# Mutating a nanobody against a Nostoc DUF2190 family protein

The target is a DUF2190 family protein from Nostoc, possibly a single domain of it, and the binder is a 126-residue nanobody. Every structure and binding effect described here is computed, and none has been measured.

Target sequence: MAISYQAQSTVAGVQRAPGYLTVTTAGSIAAGAKSVFIYNAGTKNGIVLGANIVPGQGLSWETTGNDTIGAIAYDPTKDAAATATGTTFWISSLS

Starting design: QVQLQESGGGLVAAGGSLRLSCAASGNISSIRLTGWYRQAPGKERELVASINRNGLPLYADSVKGRFTISRDNAKNTVYLAMASLKPEDTAVYYCAAWRGYLGGISLVILSEPDYWGQGTQVTVSS

Predicted starting complex, target first:
């Protein structure tokens, strides 16, 4: 079971407890997070913001002040060449 | 260069707790992510937890709910509080650190940290 985390775009700057997700389907992290971390914990490529994320790679978004992160699209079901893959992302985020 | 010094390992009974520390020194301003790996005998090194400079943690599924990673920026130290320990948590625990990309986004290969500590043994007896 995959659970998507989404922050309300109108609630920028409100801190919440970190959200944790293990996902195997495409989705998006809504704009407004203070920090996001996406890690490819599987064995095949997936996509974050249109770019391949290989097994063992992660992306960590950090902000300062009142800045927030825009929406982040992810898809662990295929690679950037649209080849079906099937990996697992671990996602954490802080609002 | 960056040096990472682990401490807090030891022998503990199943169900017990330990807290590991990783103190960073040297040119630490470039570090954006710090975390812990572990390696059990005959196994590959595996990610346990990491934490970025905003304090956002990431945990392996095998330790969620039992382990807590945290940081003390004033001491340049990252901690791993381990509770409800099981014999399968027995391993050498390594502190690891990754340099960040400028502009607030870090692309990291978590299996390839830029810096490693020397390791500290954790043994959980049944």
């Amino acid at each position: 079971m995959a659970i998507s985390y989404q922050a309300q775009s109108t609630v920028a700057g409100v801190q919440r407890a970190p959200g944790y997700l293990t996902v195997t389907t495409a989705g998006s992290i809504a704009a407004g997070a203070k920090s996001v971390f996406i890690y490819n914990a599987g064995t095949k490529n997936g996509i974050v913001l249109g770019a391949n994320i290989v097994p063992g790679q992660g992306l960590s978004w950090e902000t300062t002040g009142n800045d927030t992160i825009g929406a982040i699209a992810y898809d662990p079901t295929k690679d950037a060449a649209a080849t079906a893959t099937g990996t697992t992302f671990w996602i954490s985020s802080l609002s | 260069q960056v040096q990472l010094q682990e401490s807090g390992g030891g022998l503990v009974a199943a169900g017990g707790s330990l807290r590991l520390s990783c103190a960073a020194s040297g040119n630490i301003s470039s570090i954006r992510l710090t975390g812990w790996y572990r390696q059990a005998p005959g196994k590959e090194r595996e990610l346990v937890a990491s934490i970025n400079r905003n304090g956002l943690p990431l945990y392996a599924d095998s330790v969620k709910g039992r382990f807590t990673i945290s940081r003390d920026n004033a001491k340049n130290t990252v901690y791993l509080a381990m509770a409800s320990l099981k014999p399968e948590d027995t391993a050498v625990y390594y502190c690891a650190a990754w340099r960040g990309y400028l502009g607030g986004i870090s692309l990291v290969i978590l299996s390839e940290p830029d810096y490693w500590g020397q390791g500290t043994q954790v043994t959980v007896s049944s």

Residues are numbered sequentially along each chain, with no antibody numbering scheme.

The starting design lies across a surface made mostly of the target's β-strands. Its CDR2 residues L56 to Y59, helped by the neighbouring framework, cover a largely hydrophobic patch that includes target Y20, F37, Y39, W90 and L94. Binder R32, N52, R53 and N54 gather around the acidic target residue E62. From CDR3, L107, I109 and L110 rest against target L59, Q57 and F37, respectively.

Each candidate is made from the running best and compared with it, beginning with the starting design. Mutations always refer to the binder.

## L56->Y

The interaction made by the L56->Y variant is predicted to lose a great deal of strength against the running best. In CDR2, L56 nestles among target S35, V36, F37, S92, S93 and L94. The tyrosine variant cannot be placed reliably, so its contacts are unknown, but a large ring with a polar tip may not fit this space. Leucine stays.

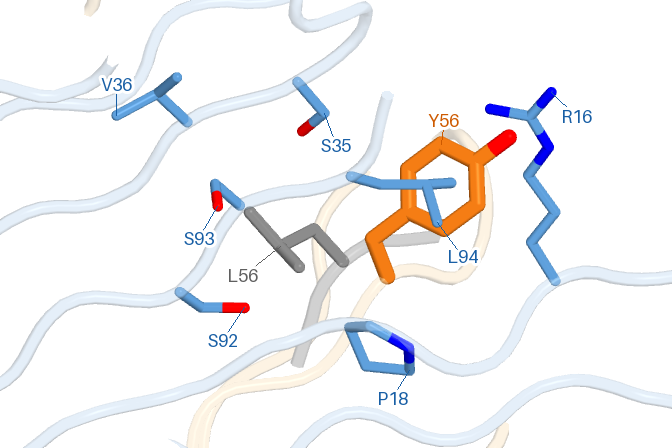
L56->Y near target S35, V36, S92 and L94, with the old side chain gray, the new one orange and the target's residues blue. Dashes in these pictures mark polar contacts in a single prediction; the text goes by what most predictions agree on, which may be fewer bonds.

## R53->S

For R53->S, predicted binding is essentially unchanged relative to the running best. This CDR2 arginine lies against target E62, which serine only grazes. The long, charged side chain seems dispensable here, perhaps because binder R32 already pairs with E62. With nothing gained, R53 is kept.

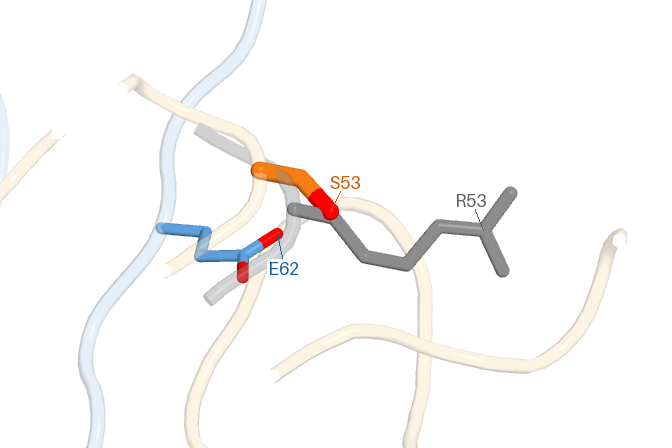
R53->S beside target E62.

## L58->V

With L58->V, computed binding comes out weaker than for the running best. L58, in CDR2, touches target F37, Y39, W90 and I91, a mostly aromatic cluster. No dependable pose emerges for the variant. Valine is still hydrophobic but is a carbon shorter, and probably cannot reach across the cluster. The mutation is dropped.

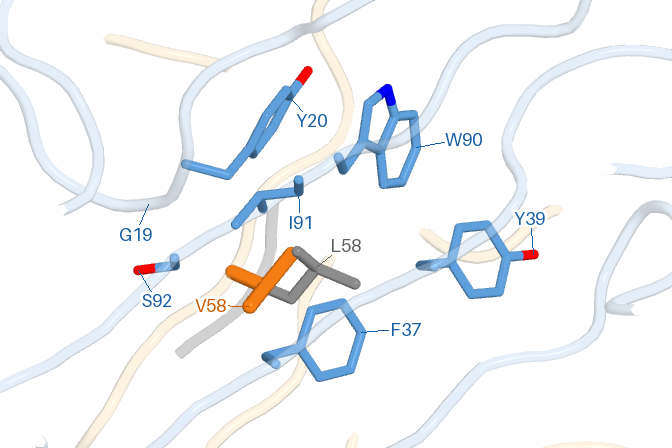
L58->V among target F37, Y39, W90 and I91.

## L33->I and L56->I

The variant carrying L33->I and L56->I loses predicted strength against the running best. L33 in CDR1 and L56 in CDR2 both lean on target F37. Isoleucine has leucine's size but branches closer to the backbone, which could disturb either fit. The pose is uncertain, and this candidate alone cannot separate the two effects. Neither is kept.

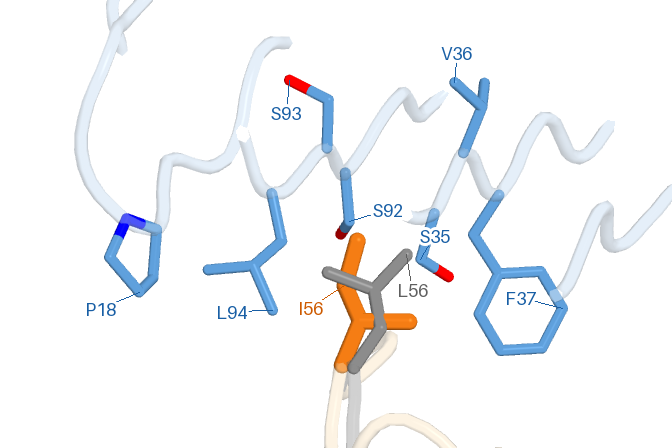
L56->I near target S35, V36, F37 and L94.

## N54->S

Relative to the running best, N54->S leaves modelled binding about where it was. In CDR2, N54 touches target S35 and E62 and hydrogen-bonds to the backbone of T63. Serine instead bonds to E62 through both side chain and backbone, and the backbone of binder R53 joins in. One polar arrangement apparently substitutes for another. N54 remains.

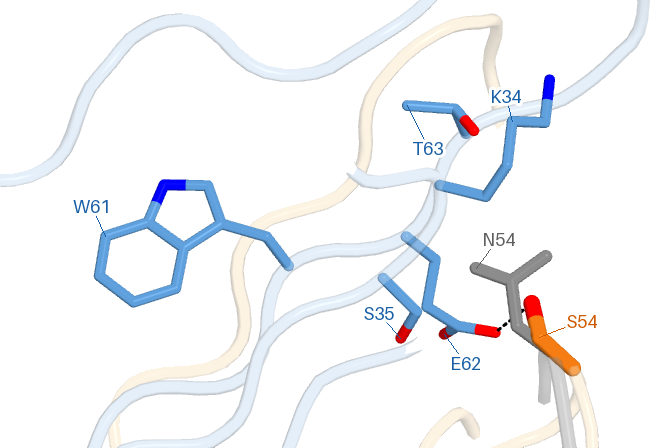
N54->S near target S35, E62 and T63.

## N52->F

With N52->F, predicted binding comes out far weaker than for the running best. This CDR2 asparagine hydrogen-bonds to target S35 and S60 while resting against E62. Phenylalanine has no polar group to offer those serines and needs more room. That is a likely cause, although the variant gives no trustworthy pose to check. Asparagine stays.

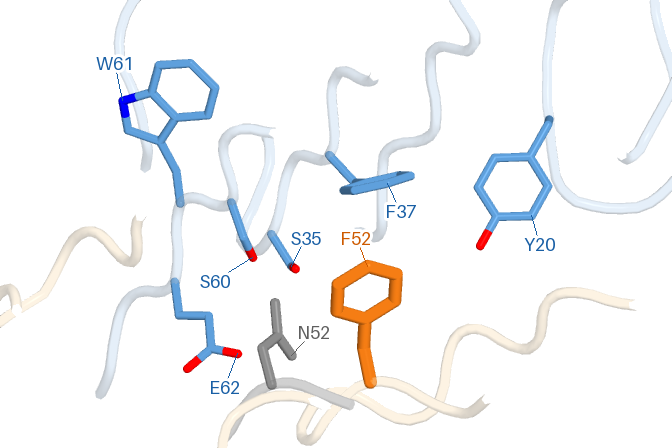
N52->F among target S35, F37, S60 and E62.

## L56->I

The interaction made by L56->I alone is predicted to be weaker than that of the running best. How the variant sits is again unresolved. Still, this mutation is enough to cause a loss without L33->I. Since leucine and isoleucine are isomers, the site between target F37 and L94 appears sensitive to shape as well as hydrophobicity. L56 is retained.

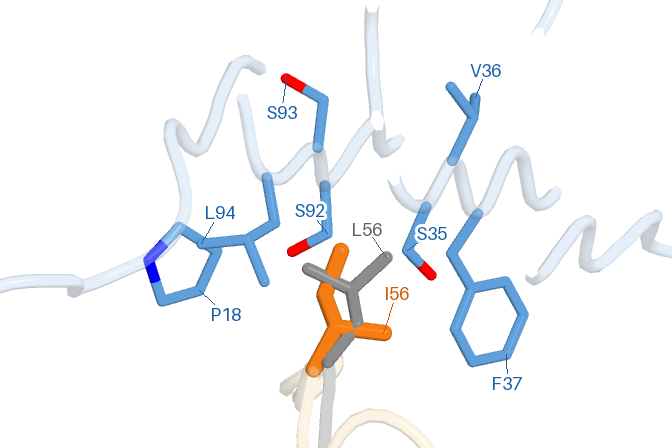
L56->I beside target F37, S92, S93 and L94.

## L56->M and S106->E

For L56->M with S106->E, computed binding deteriorates sharply relative to the running best. Methionine puts an unbranched, flexible chain into the leucine's site. S106, in CDR3, only brushes target S60 and E62, and a glutamate there could be repelled by E62. Without a reliable pose or either single mutant, the loss cannot be assigned. Both are discarded.

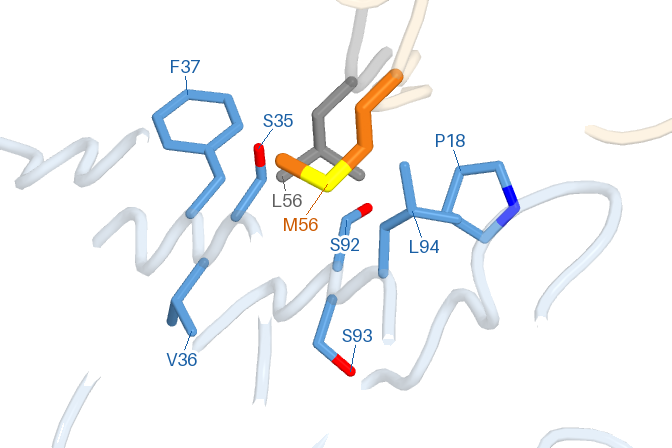
L56->M near target P18, V36, F37 and L94.

## V108->M

With V108->M, predicted binding comes out stronger than for the running best. In CDR3, V108 makes only a glancing contact with target G58, while methionine lightly touches both G58 and L59. Its longer side chain may settle better along this strand, but such faint contacts do not really explain the gain. This candidate becomes the running best, and M108 is carried forward.

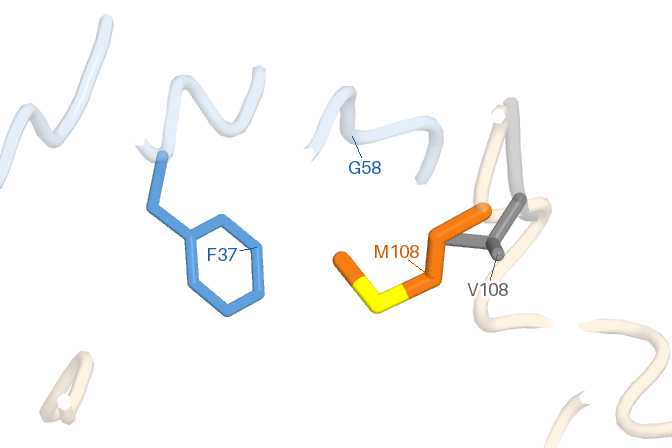
V108->M near target F37 and G58.

## N52->L

The N52->L variant loses much of its modelled strength against the running best. Its placement is uncertain. Leucine is close to asparagine in size, yet like phenylalanine it cannot hydrogen-bond to target S35 and S60. Together, the two results suggest that the missing polar group matters more than added bulk. N52 stays.

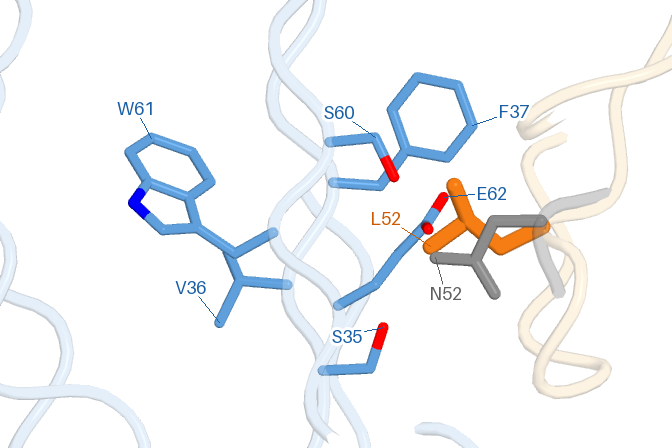
N52->L near target S35, S60 and E62, with the variant laid onto the earlier design's pose.

## L33->Y

Relative to the running best, L33->Y brings a steep fall in predicted binding. In the running best, L33 touches target F37 and S60, whereas tyrosine keeps only S60. The larger side chain apparently cannot take up leucine's position against the F37 ring, and a hydrophobic contact is lost. The mutation is set aside.

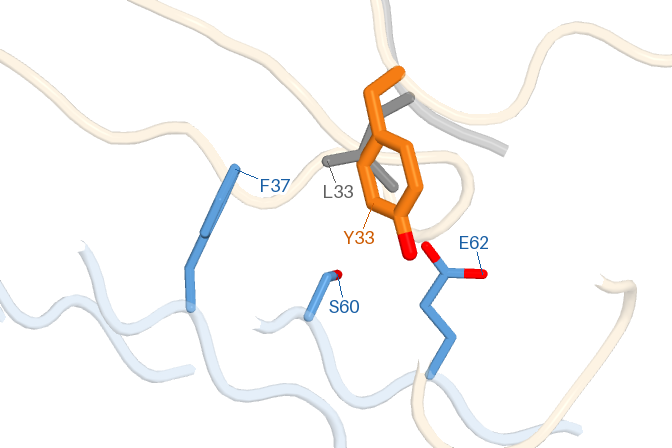
L33->Y near target F37, S60 and E62.

## R32->Y

With R32->Y, computed binding comes out much weaker than for the running best. R32, in CDR1, forms a salt bridge with target E62. Tyrosine lies against S60 and E62 and hydrogen-bonds to S60, and binder R53 takes over the pairing with E62. These new contacts do not seem to make up for the positive charge lost at position 32. R32 is kept.

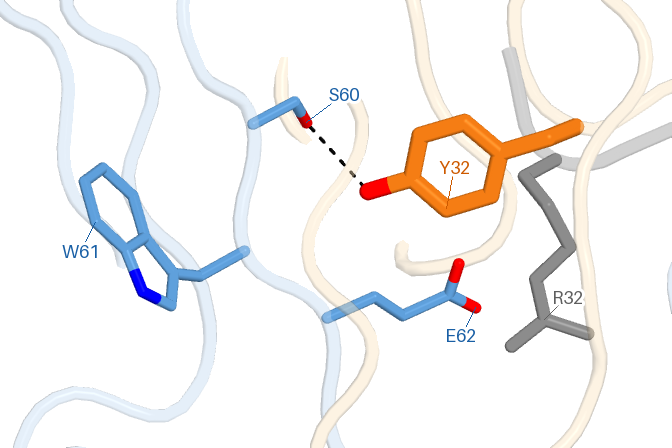
R32->Y beside target S60, W61 and E62.

## I109->S

The interaction made by the I109->S variant is predicted to lose strength against the running best. I109, in CDR3, rests on target Q57, while the small serine only skims G56 and Q57.

Other contacts shift too. Binder R32 and G104 gain contacts with target E62, and L107 with Q57. Meanwhile, N52 loses touch with E62, and framework D61 loses its hydrogen bonds to target T22 and W90. Isoleucine's bulk may help keep the whole binder seated, and it stays.

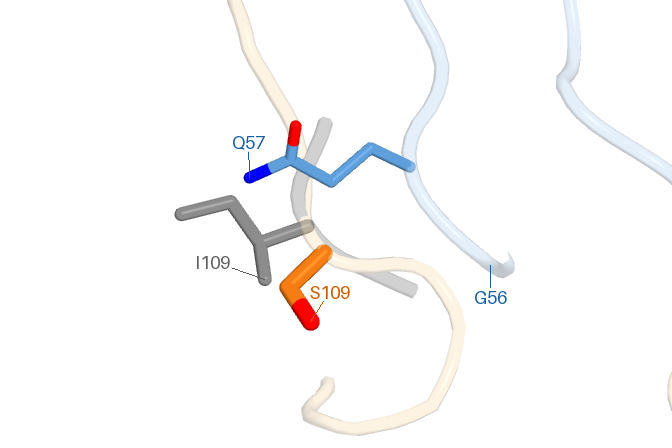
I109->S near target G56 and Q57.

## R53->S and M108->I

For R53->S with M108->I, modelled binding deteriorates relative to the running best. Position 53 trades a faint contact with target E62 for a backbone hydrogen bond. Position 108 remains in light contact, now with G58 and S60 instead of G58 and L59. R53->S was neutral earlier, which casts suspicion on the isoleucine, but that test had valine at 108, so the inference is tentative. Neither is adopted.

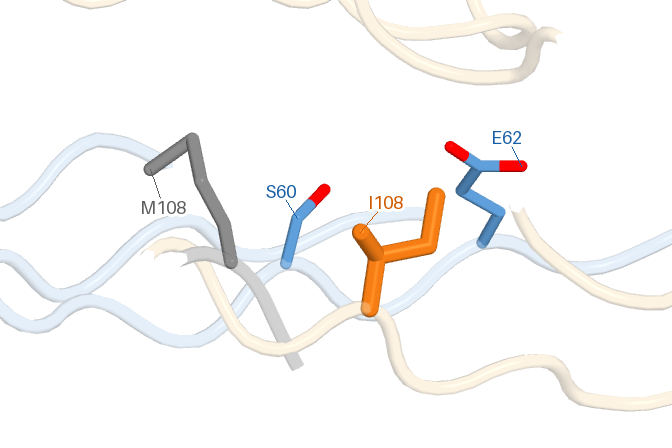
M108->I near target S60 and E62, with the old binder laid onto the new pose.

## Y59->I

With Y59->I, predicted binding comes out far weaker than for the running best. Both the CDR2 tyrosine and its replacement lie against target Y20, so the contacts alone do not explain the drop. A flat ring may simply meet Y20 better than a branched aliphatic chain does. Y59 remains.

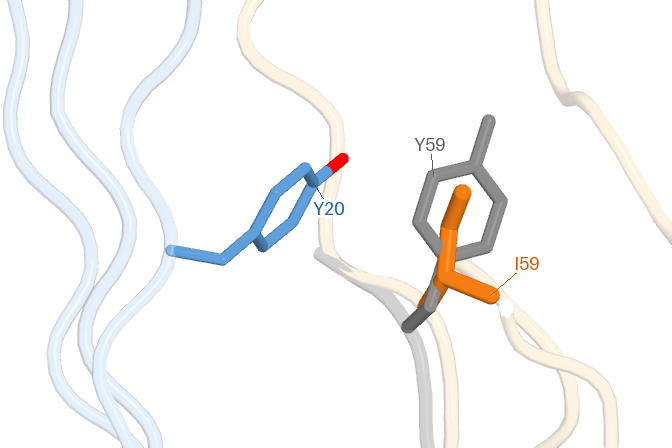
Y59->I beside target Y20.

## L110->F and S111->T

The variant carrying L110->F and S111->T gains a great deal of predicted strength over the running best. In the running best's CDR3, L110 touches target Y39. Phenylalanine spans F37, Y39, G58 and L59, and its backbone hydrogen-bonds to that of G58. At 111, serine's slight contact with G56 gives way to threonine resting on Q57. Binder R53 also gains a salt bridge with E62.

A broad ring plausibly suits this aromatic surface, where the target's glycine leaves room, and threonine's methyl group may add packing. Neither mutation is tested alone, so the credit belongs to the pair. Both enter the new running best.

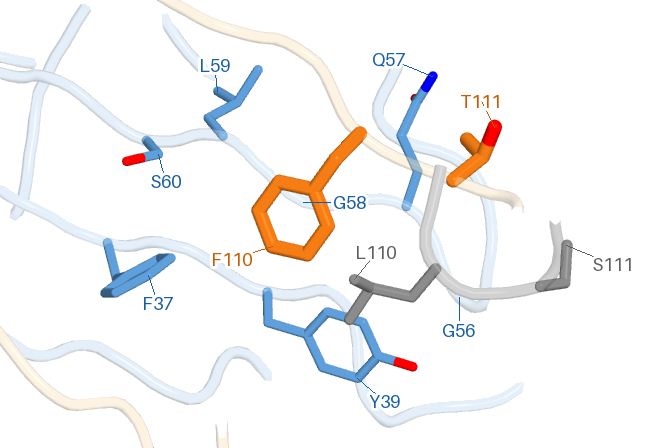
L110->F and S111->T near target F37, Y39, Q57, G58 and L59, with the old binder laid onto the new pose.

## L56->V and Y59->W

Relative to the running best, L56->V with Y59->W greatly weakens computed binding. Valine keeps target F37, S92, S93 and L94 but loses P18, S35 and V36. Tryptophan stays against Y20 and adds a hydrogen bond from its backbone, while binder N52 loses contact with F37. An underfilled site at 56 would agree with the earlier signs of shape sensitivity, though tryptophan may contribute to the loss. Both are dropped.

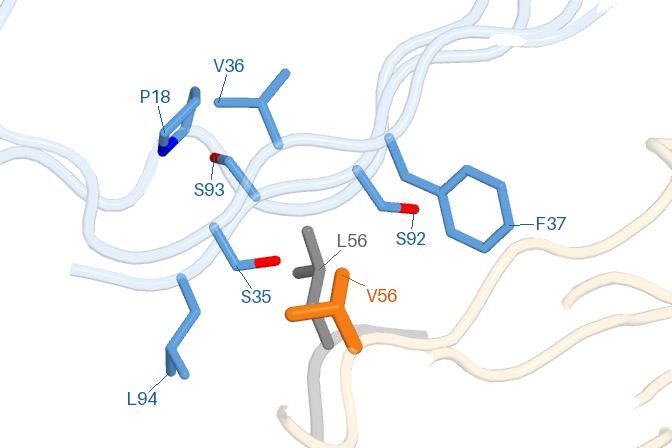
L56->V among target P18, S35, V36, F37 and L94.

## The final design

The best design overall carries V108->M, L110->F and S111->T, all in CDR3. It is predicted to bind far more strongly than the starting design, and its interface is modelled with confidence.

Final design: QVQLQESGGGLVAAGGSLRLSCAASGNISSIRLTGWYRQAPGKERELVASINRNGLPLYADSVKGRFTISRDNAKNTVYLAMASLKPEDTAVYYCAAWRGYLGGISLMIFTEPDYWGQGTQVTVSS

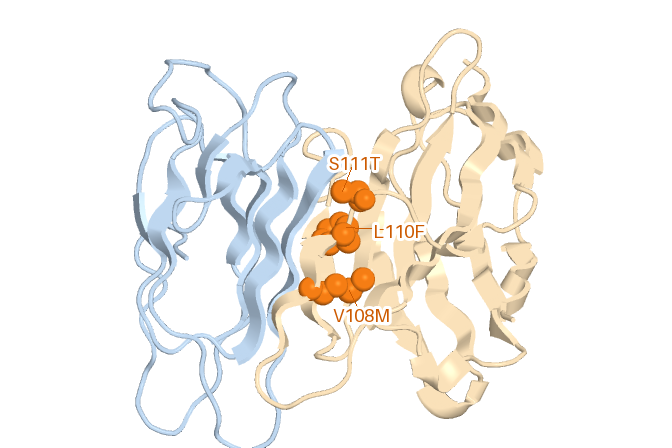
The whole final complex, with the target pale blue, the binder pale orange and the side chains that differ from the start as orange spheres.

## What this target wants from a binder

On the hydrophobic patch around target F37, the predictions favor leucine at binder positions 33, 56 and 58, and tyrosine at 59 against target Y20. Every candidate that alters one of these has weaker predicted binding, even when the swap looks conservative.

Around target E62, they favor arginine at binder 32 and asparagine at 52, which bonds to target S35 and S60. Positions 53 and 54 are more forgiving, each tolerating serine in the starting design.

The predicted gains come from CDR3, which in the final model runs along the target strand from Q57 to E62, with backbone hydrogen bonds from binder S106, M108 and F110. Here the predictions favor methionine at 108, isoleucine at 109, and phenylalanine at 110 together with threonine at 111.

The changes to avoid, by these predictions, are reshaping the leucines, putting a nonpolar side chain at 52, replacing the charge at 32 or the ring at 59, and shrinking 109 to serine.